# Binder Changes on a CBS Domain Protein: Worked Questions

The target is the CBS domain containing membrane protein from Actinoplanes sp.

Target sequence: MHVEEIMTRPVRTVHPAATVERAAHTMATHDVTALPVVDATGTLVGMVSECDVLQHQLPATPTAPSRPATVAEIMSPFPITARPATDIAVVADTMLEGDVRSMPVVDRGTVVGIVSRRDVLRTLL

Starting binder sequence: SKAKELAEFIEKKAEQIIFLNVKDPNGSIDDAMEDILTLMKNIKKNGGIKSKKFPKDIKDDVKEGFKLFIKYLEENYGEDLEKFKDKFLELLQ

Backbone model:
């Protein structure tokens, strides 16, 4: 069973210069917990997660800067990716061994989907 | 040093890439090498990314970090690196 059979489509992405607030809005609106971060040239440069946004929005101490933070500032850069034909069992193993919650799916340099632990769990039902 | 930090970042990613592609019945170590090359090309292009989770101001250290990582590959995956070595060395240009 291949990743492309279970992955979330259409994939929604966010630009690294986008505000954290915009990324949070996109996640909430589309009921997704992570977004691939893709620059204007189509290059995958990161992943931003719900946890990343929450850690930024809920600091234990007050912060001085008032300008909006960018996605690039809080994202996990240069994420591990899967291919459409990657075996689902290996994706599950990678998620467990590497503590990875979601992986972008890339086909010939283009982000075509995202696979999450939730997507893998659905195959067990 | 920043070069060493970059090399260690790439090493951790490379081992995950190798794990994924080698354990996949549809993958191969050659696929892992191509994916590592893609990772390094992206770092070279985008090494100025201002992320709290990535070493800052690495532009001048990229070549040295890549040299350290390529040495790691030679020592640990030398036979598998052989047919990709020229492609990795091109990144030092």
């Amino acid at each position: 069973m291949h990743v492309e059979e279970i992955m979330t489509r259409p994939v929604r992405t966010v630009h690294p210069a986008a505000t954290v607030e915009r990324a949070a809005h996109t996640m909430a609106t589309h009921d997704v917990t992570a977004l691939p971060v893709v620059d204007a040239t189509g290059t995958l440069v990161g992943m931003v997660s719900e946890c990343d946004v929450l850690q930024h929005q809920l600091p234990a101490t007050p912060t001085a800067p008032s300008r909006p933070a960018t996605v690039a500032e809080i994202m996990s850069p240069f994420p591990i990716t899967a291919r459409p034909a990657t075996d689902i069992a290996v994706v599950a193993d990678t998620m467990l061994e590497g503590d990875v919650r979601s992986m972008p799916v890339v086909d010939r340099g283009t982000v075509v989907g995202i696979v999450s632990r939730r997507d893998v769990l659905r195959t067990l039902l | 040093s920043k070069a060493k930090e970059l090399a260690e970042f790439i090493e951790k990613k490379a081992e995950q890439i190798i794990f994924l592609n080698v354990k996949d019945p549809n993958g191969s170590i050659d696929d892992a090498m191509e994916d590592i090359l893609t990772l390094m090309k992206n770092i070279k292009k985008n090494g100025g990314i201002k992320s709290k989770k990535f070493p800052k101001d690495i532009k001048d250290d990229v070549k040295e970090g890549f040299k350290l990582f390529i040495k790691y590959l030679e020592e640990n995956y030398g036979e598998d690196l052989e047919k990709f070595k020229d492609k990795f060395l091109e990144l030092l240009q």

Every structure and every binding outcome described here was computed, not measured in a laboratory.

## 1. Q16L

Q: Is the Q16L variant predicted to bind the target more strongly than the starting design, which serves as the first reference?

A: Yes, it is predicted to bind more strongly. Position 16 is on the binder's first helix. In the reference, glutamine Q16 rests against the target's I80. Leucine L16 keeps that contact and also reaches target residues E97 and G98, while the binder's neighboring L20 picks up T94. A likely reason is that a greasy side chain suits I80 better than a polar one does. Q16L is carried forward, so the reference now has L16.

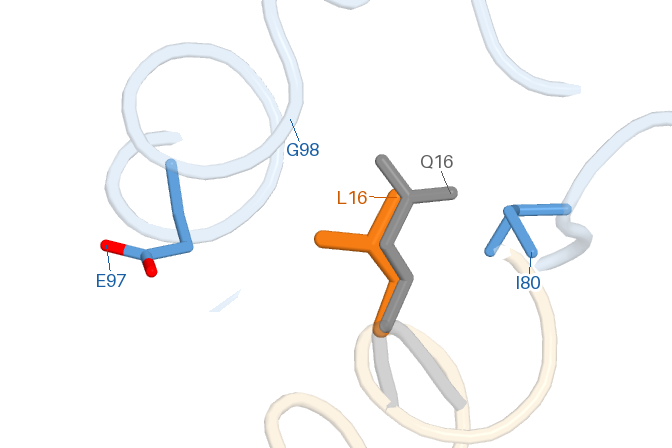
Close-up of Q16L, with the old side chain in gray, the new one in orange and target residues I80, E97 and G98 in blue. Throughout, dashed lines are the polar contacts of just the one model drawn; only those that persist from model to model count as bonds in the text.

## 2. N42I

Q: Could N42I boost the avidity of the binder for the target?

A: No, it is predicted to reduce binding, and by a wide margin. N42 sits on the binder's second helix, where its polar side chain lies against T43 and F78 of the target. With isoleucine there, the prediction does not settle on a trustworthy placement of the binder, so there are no new contacts to compare. Isoleucine could still offer F78 a greasy surface, but it gives up asparagine's ability to hydrogen bond, which may matter at this spot. The reference keeps N42.

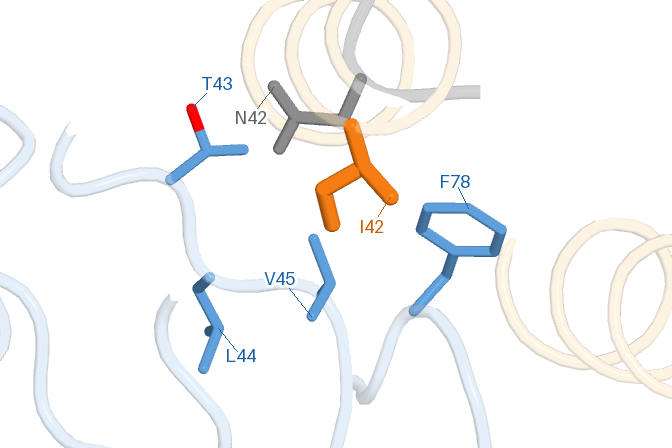
Close-up of N42I, with the variant laid onto the earlier design's pose and target residues T43, L44, V45 and F78 shown.

## 3. F19Y

Q: If you tried F19Y in the binder, what outcome for binding would you anticipate?

A: Essentially no change is predicted. F19, on the first helix, lies against D93, T94 and E97 of the target, and tyrosine Y19 touches the same three residues. The two side chains are both aromatic and differ only by a hydroxyl group, which gains no hydrogen bond to the target here. Elsewhere, the binder's K13 loses its contact with I80, with no visible cost. The reference stays as it was, with F19.

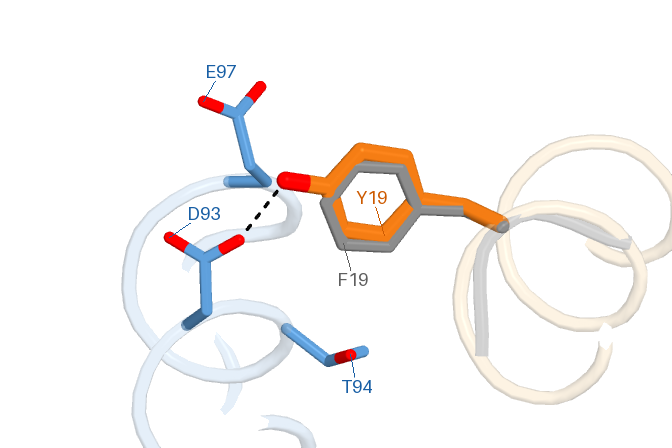
Close-up of F19Y beside target residues D93, T94 and E97.

## 4. N46Y and G47S

Q: Were the binder to carry N46Y and G47S together, how would it fare against the target relative to the running best?

A: It is predicted to do better than the reference. N46 is at the end of the second helix, against V45 and F78 of the target. Tyrosine Y46 keeps both, adds D39 and T43, and forms a hydrogen bond to D39. G47 begins the following loop and has no lasting target contact, either as glycine or as serine. Nearby, the binder's N42 now hydrogen bonds to the backbone of L44, and K45 forms a salt bridge with D39.

The larger, aromatic tyrosine plausibly helps by covering more of the target, but the changes were made together, so G47S may have a share in the gain. Both are carried forward.

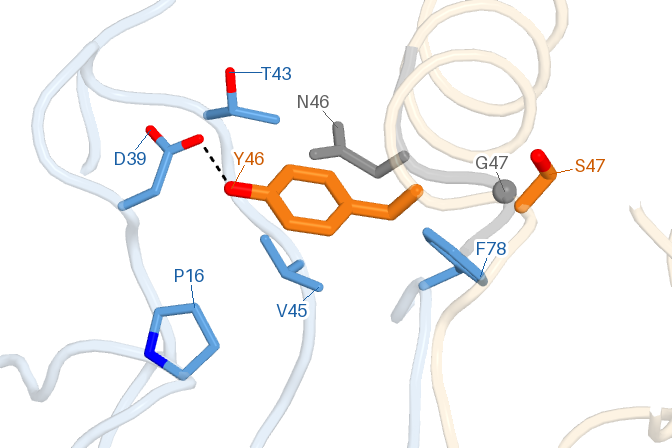
Close-up of N46Y and G47S, with target residues P16, D39, T43, V45 and F78.

## 5. D24S

Q: Is the D24S variant predicted to bind the target more strongly?

A: No, it is predicted to bind more weakly. D24 is in the loop after the first helix. Its side chain touches T86 and V90 of the target and hydrogen bonds to the backbone of D87. Serine S24 keeps the hydrogen bond but loses both other contacts. The binder's F19 also lets go of E97, while K13 gains I80 and L20 gains T86 and V91. Serine is smaller than aspartate, so it probably fills this spot less well. The reference keeps D24.

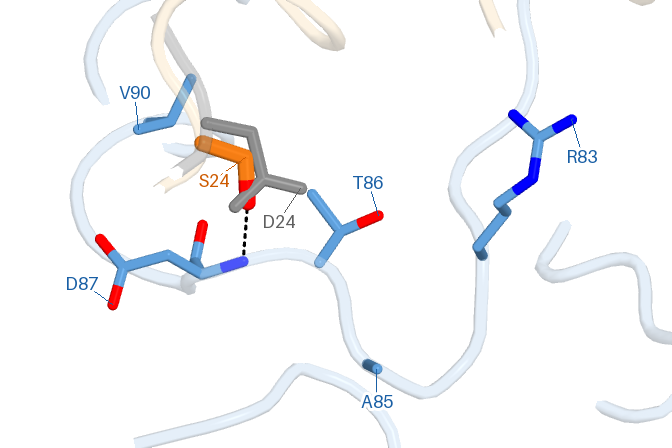
Close-up of D24S, with target residues R83, A85, T86, D87 and V90.

## 6. L16F and K53R

Q: Could L16F and K53R, made together, boost the avidity of the binder for the target?

A: No, the pair is predicted to weaken binding severely. The contacts give little warning. On the first helix, F16 touches the same I80, E97 and G98 that L16 does. In the loop after the second helix, R53 repeats what K53 does: a salt bridge with D52, a hydrogen bond to S76, and contact with S76 and P77. There is even an extra hydrogen bond from the binder's D31 backbone to R83.

The predicted loss is therefore unexplained by the contacts, and it cannot be assigned to either change. The reference keeps L16 and K53.

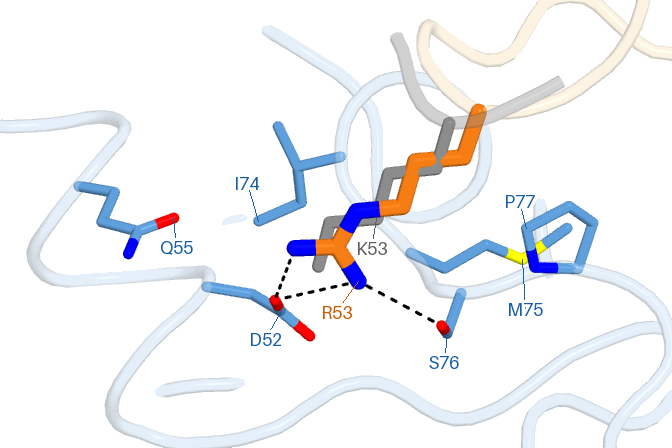
Close-up of K53R, with target residues D52, Q55, I74, M75, S76 and P77.

## 7. L16Q and F19K

Q: If you tried L16Q and F19K together in the binder, what outcome for binding would you anticipate?

A: A decline is predicted. Both positions are on the first helix. Q16 still touches I80 but loses E97 and G98, which L16 reaches. K19 exchanges the contacts of F19 with D93, T94 and E97 for a salt bridge with E97, and the binder's K23 bridges to E97 as well. The new charge pairs do not appear to make up for the lost greasy and aromatic surface. The share of each change is unknown, though L16Q undoes the change that was favored on its own in the first variant. The reference keeps L16 and F19.

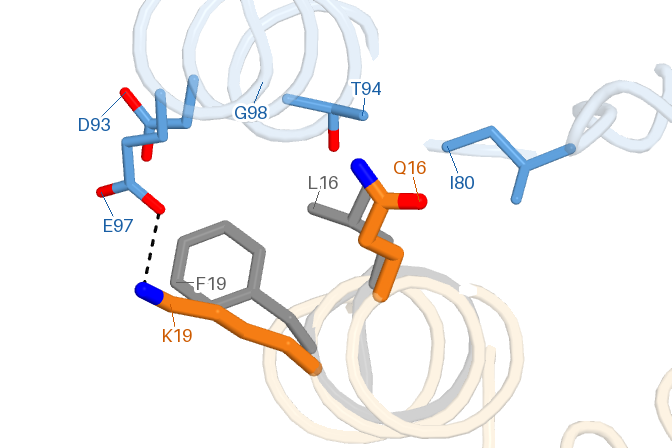
Close-up of L16Q and F19K, with target residues I80, D93, T94, E97 and G98.

## 8. S51N

Q: Were the binder to carry S51N, how would it fare against the target relative to the running best?

A: It is predicted to do better than the reference. S51 is in the loop after the second helix, where its side chain hydrogen bonds to the backbone of the target's M75. Asparagine N51 keeps that bond, adds another to the backbone of A72, and comes to rest against P77. Some neighboring contacts disappear in exchange: I49 with M75, K53 with S76, and F54 with P77. Asparagine is longer than serine and still polar, which probably lets it serve more of the exposed backbone. S51N is carried forward.

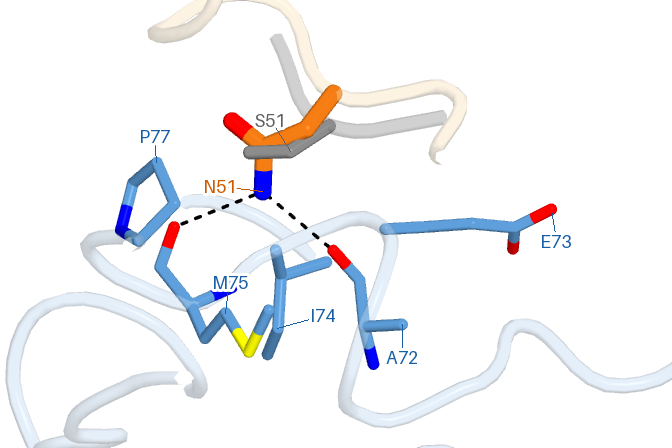
Close-up of S51N, with target residues A72, E73, I74, M75 and P77.

## 9. I43D

Q: Is the I43D variant predicted to bind the target more strongly?

A: No, it is predicted to bind far more weakly. I43 lies on the second helix, against the target's F78. With aspartate in its place, the predicted complex has no reliable arrangement, so no new contacts can be read. The likely reason is that a negative charge is a poor partner for the aromatic, nonpolar F78. The reference keeps I43.

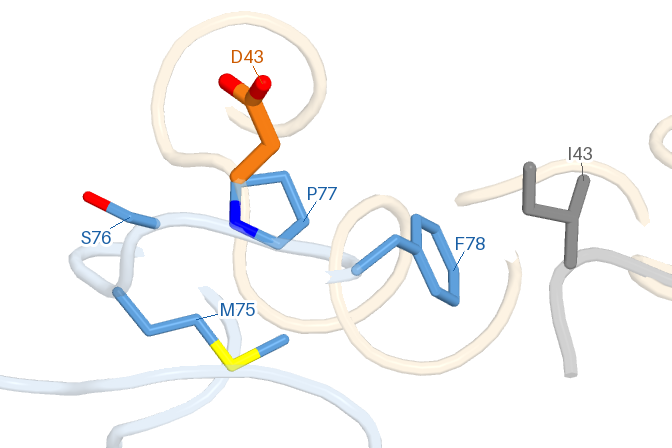
Close-up of I43D, with the variant laid onto the earlier design's pose and target residues M75, S76, P77 and F78 shown.

## 10. L16Q and K45R

Q: Could L16Q and K45R, made together, boost the avidity of the binder for the target?

A: No, the pair is predicted to weaken binding. In the reference, L16 touches I80, T94, E97 and G98. Q16 keeps only I80, though it gains a hydrogen bond to the backbone of G98. On the second helix, K45 has a salt bridge with D39 and hydrogen bonds to T41 and T43. R45 keeps the salt bridge and the T41 bond but loses T43. The binder's L20 also loses T94, and I49 loses F78.

Less greasy surface at position 16 may contribute, but the two changes cannot be separated here. The reference keeps L16 and K45.

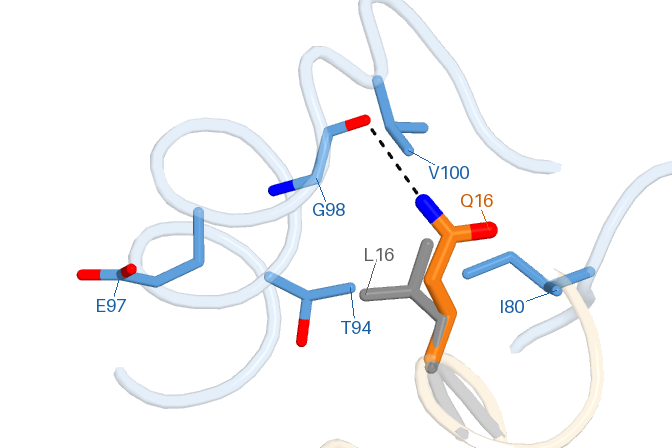
Close-up of L16Q, with target residues I80, T94, E97, G98 and V100.

## 11. K13Q and K45T

Q: If you tried K13Q and K45T together in the binder, what outcome for binding would you anticipate?

A: A steep decline is predicted. K13, on the first helix, hydrogen bonds to the backbone of P77 and F78. Q13 keeps only the bond at F78 and adds contact with I80. On the second helix, T45 has no lasting contact with the target, so the salt bridge with D39 and the hydrogen bonds to T41 and T43 are all gone. Threonine is short and uncharged, so it cannot replace lysine's pairing with D39. That may be a large part of the loss, but K13Q could contribute too. The reference keeps both lysines.

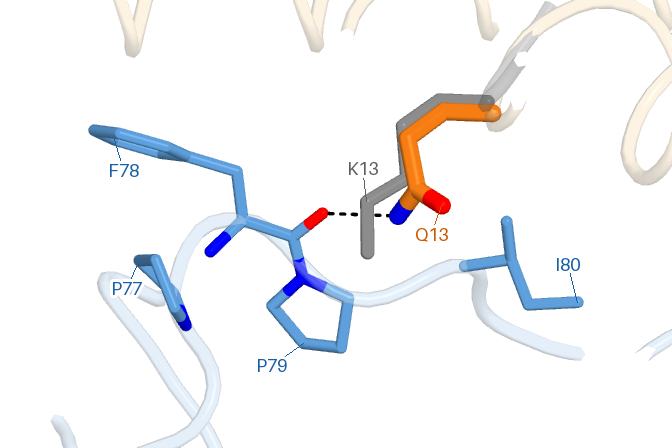
Close-up of K13Q, with target residues P77, F78, P79 and I80.

## 12. K53D

Q: Were the binder to carry K53D, how would it fare against the target relative to the running best?

A: It is predicted to be on par with the reference. This is surprising from the contacts alone. K53, in the loop after the second helix, has a salt bridge with D52, hydrogen bonds to S76 and the backbone of I74, and contact with P77. D53 keeps only P77, and its charge is now the same as that of D52. The binder's F9 gains contact with P77. Perhaps the polar contacts of K53 add little to predicted binding. The reference keeps K53.

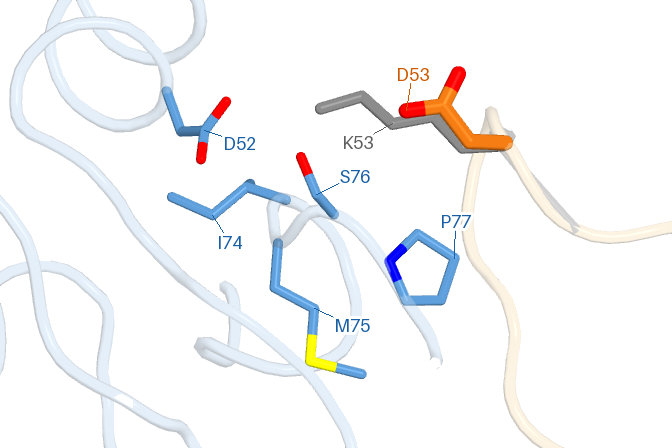
Close-up of K53D, with target residues D52, I74, M75, S76 and P77.

## 13. N26S

Q: Is the N26S variant predicted to bind the target more strongly?

A: No, its predicted binding is comparable. N26 is in the loop between the first two helices, and its side chain hydrogen bonds to the backbone of A85. Serine S26 instead hydrogen bonds to R83, while the neighboring P25 loses D87. One polar contact replaces another, which fits a nearly unchanged result. The reference keeps N26.

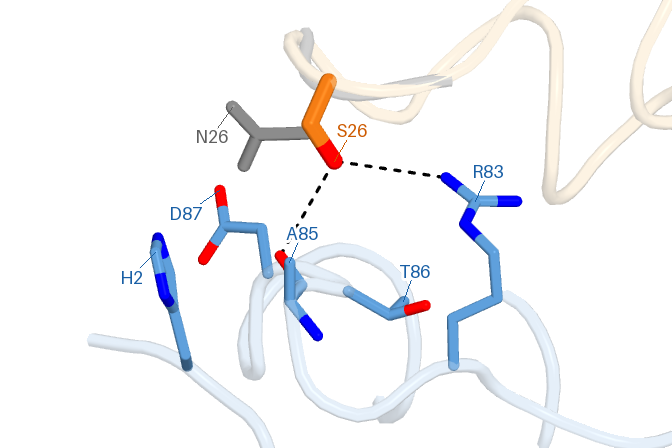
Close-up of N26S, with target residues H2, R83, A85, T86 and D87.

## 14. D31E

Q: Could D31E boost the avidity of the binder for the target?

A: No, binding is predicted to stay level. D31, on the second helix, lies against the target's R83. Glutamate E31 keeps that contact and adds a salt bridge with R83. The extra pairing brings no predicted gain, possibly because the binder's D35 already forms a salt bridge with the same arginine. The reference keeps D31.

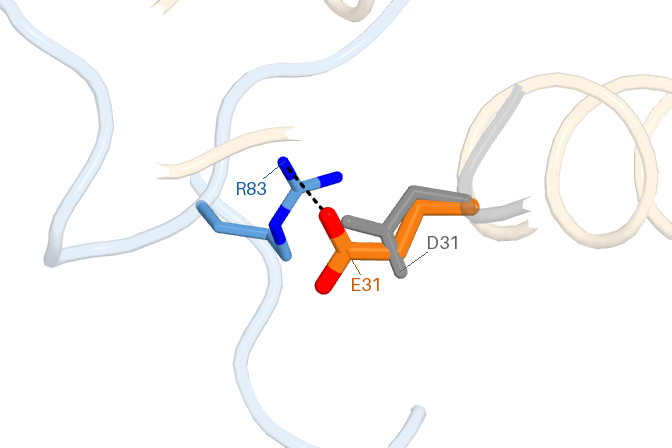
Close-up of D31E beside target residue R83.

## 15. K45H and F54Q

Q: If you tried K45H and F54Q together in the binder, what outcome for binding would you anticipate?

A: A severe decline is predicted. H45, on the second helix, only grazes D39, T41 and T43, where K45 has a salt bridge and hydrogen bonds. Q54, in the loop beyond, has just a faint contact with P77 and F78, where F54 sits firmly against F78. The binder's I49 also loses F78, and K53 loses P77. Both a charged anchor and an aromatic contact are weakened at once, so the loss cannot be divided between them. The reference keeps K45 and F54.

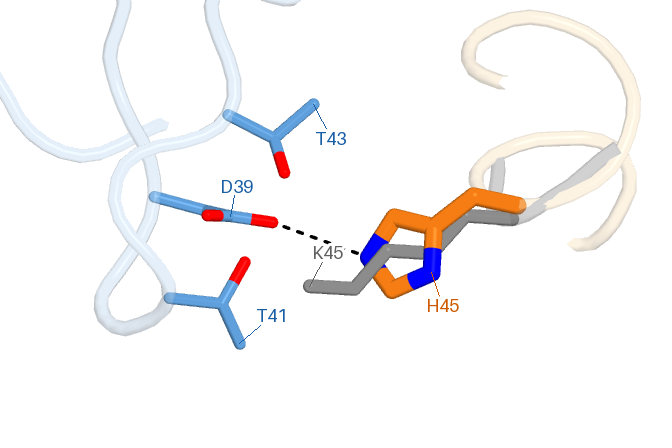
Close-up of K45H, with target residues D39, T41 and T43.

## 16. K50M

Q: Were the binder to carry K50M, how would it fare against the target relative to the running best?

A: It is predicted to do much worse than the reference. K50 is in the loop after the second helix and has only slight contact with A72 and E73 of the target, and so does M50. Elsewhere, K45 loses its contact with T43 and I49 loses F78. These are modest differences for so large a predicted drop, and the contacts do not explain it. The reference keeps K50.

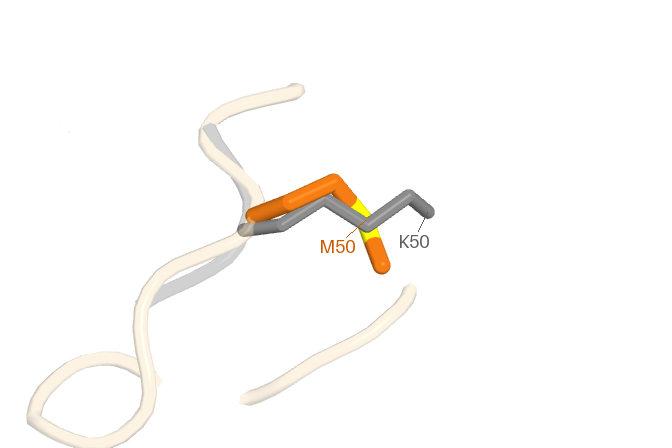
Close-up of K50M, where no target residue is close enough to be drawn.

## 17. L39H

Q: Is the L39H variant predicted to bind the target more strongly?

A: No, it is predicted to bind far more weakly. L39, on the second helix, lies against F78. Histidine H39 still touches F78, and it adds P79 along with a hydrogen bond to that residue's backbone. The binder's I10, K13 and I17 also move onto F78. Against this, K13 loses its hydrogen bond to the backbone of F78, L20 loses V90, and D24 loses its hydrogen bond to the backbone of D87. Counting contacts would not foretell the result; a polar ring may simply suit this greasy spot less well than leucine. The reference keeps L39.

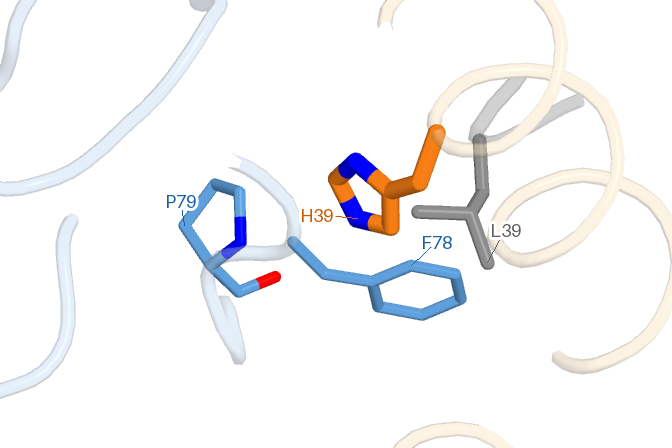
Close-up of L39H, with target residues F78 and P79.

## 18. F54E

Q: Could F54E boost the avidity of the binder for the target?

A: No, it is predicted to weaken binding drastically. F54, in the loop after the second helix, rests against F78. Glutamate E54 loses that contact and barely meets P77. The binder's N42 and K45 both lose contact with T43, and P25 loses D87, while K13 gains I80. A charged side chain is a poor substitute for an aromatic one beside F78, which probably accounts for much of the drop. The reference keeps F54.

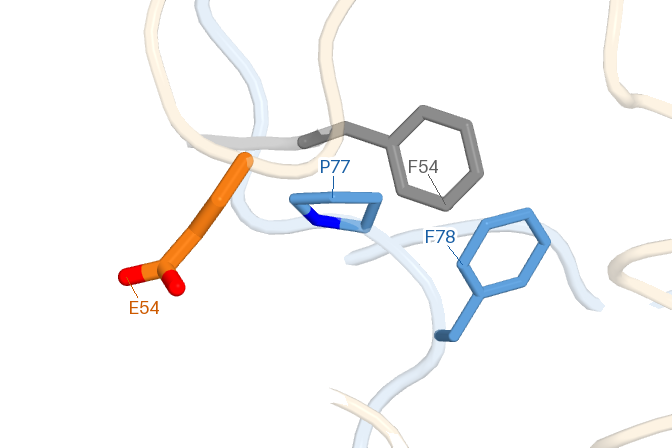
Close-up of F54E, with target residues P77 and F78.

## The overall best

The best design carries Q16L, N46Y, G47S and S51N, and is predicted to bind far better than the starting design.

Final binder sequence: SKAKELAEFIEKKAELIIFLNVKDPNGSIDDAMEDILTLMKNIKKYSGIKNKKFPKDIKDDVKEGFKLFIKYLEENYGEDLEKFKDKFLELLQ

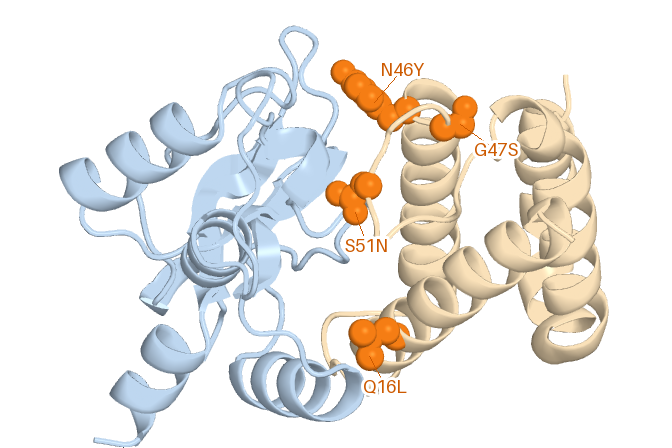
The whole final complex, with the target in pale blue, the binder in pale orange, and the side chains that differ from the start as orange spheres.

## What this target wants from a binder

The predictions favor a greasy surface around the target's F78. Binder positions 39, 43 and 54 all meet it, and putting histidine, aspartate and glutamate there, respectively, is predicted to be very costly. Position 42 touches F78 too, but there asparagine is favored over isoleucine, so greasier is not always better.

On the first helix, position 16 favors leucine over glutamine beside I80. Phenylalanine there was tried only alongside K53R, so its own effect is unknown. Position 19 accepts either phenylalanine or tyrosine; lysine is predicted to do poorly, but it was tried only together with L16Q.

Near D39, tyrosine at 46 looks favorable, although it arrived with G47S. Lysine at 45 seems worth keeping for its salt bridge and hydrogen bonds, yet each replacement came with another change, so this remains a cautious lesson.

In the loops, asparagine at 51 is favored for its bonds to the target's backbone, and aspartate at 24 over the smaller serine. Lysine at 50 also seems best left alone, for reasons the contacts do not show.

Some positions are forgiving. N26S, D31E and K53D each leave predicted binding about level, so an added or lost polar contact is a weak guide by itself. What the predictions advise most clearly is to avoid placing a negative charge against F78.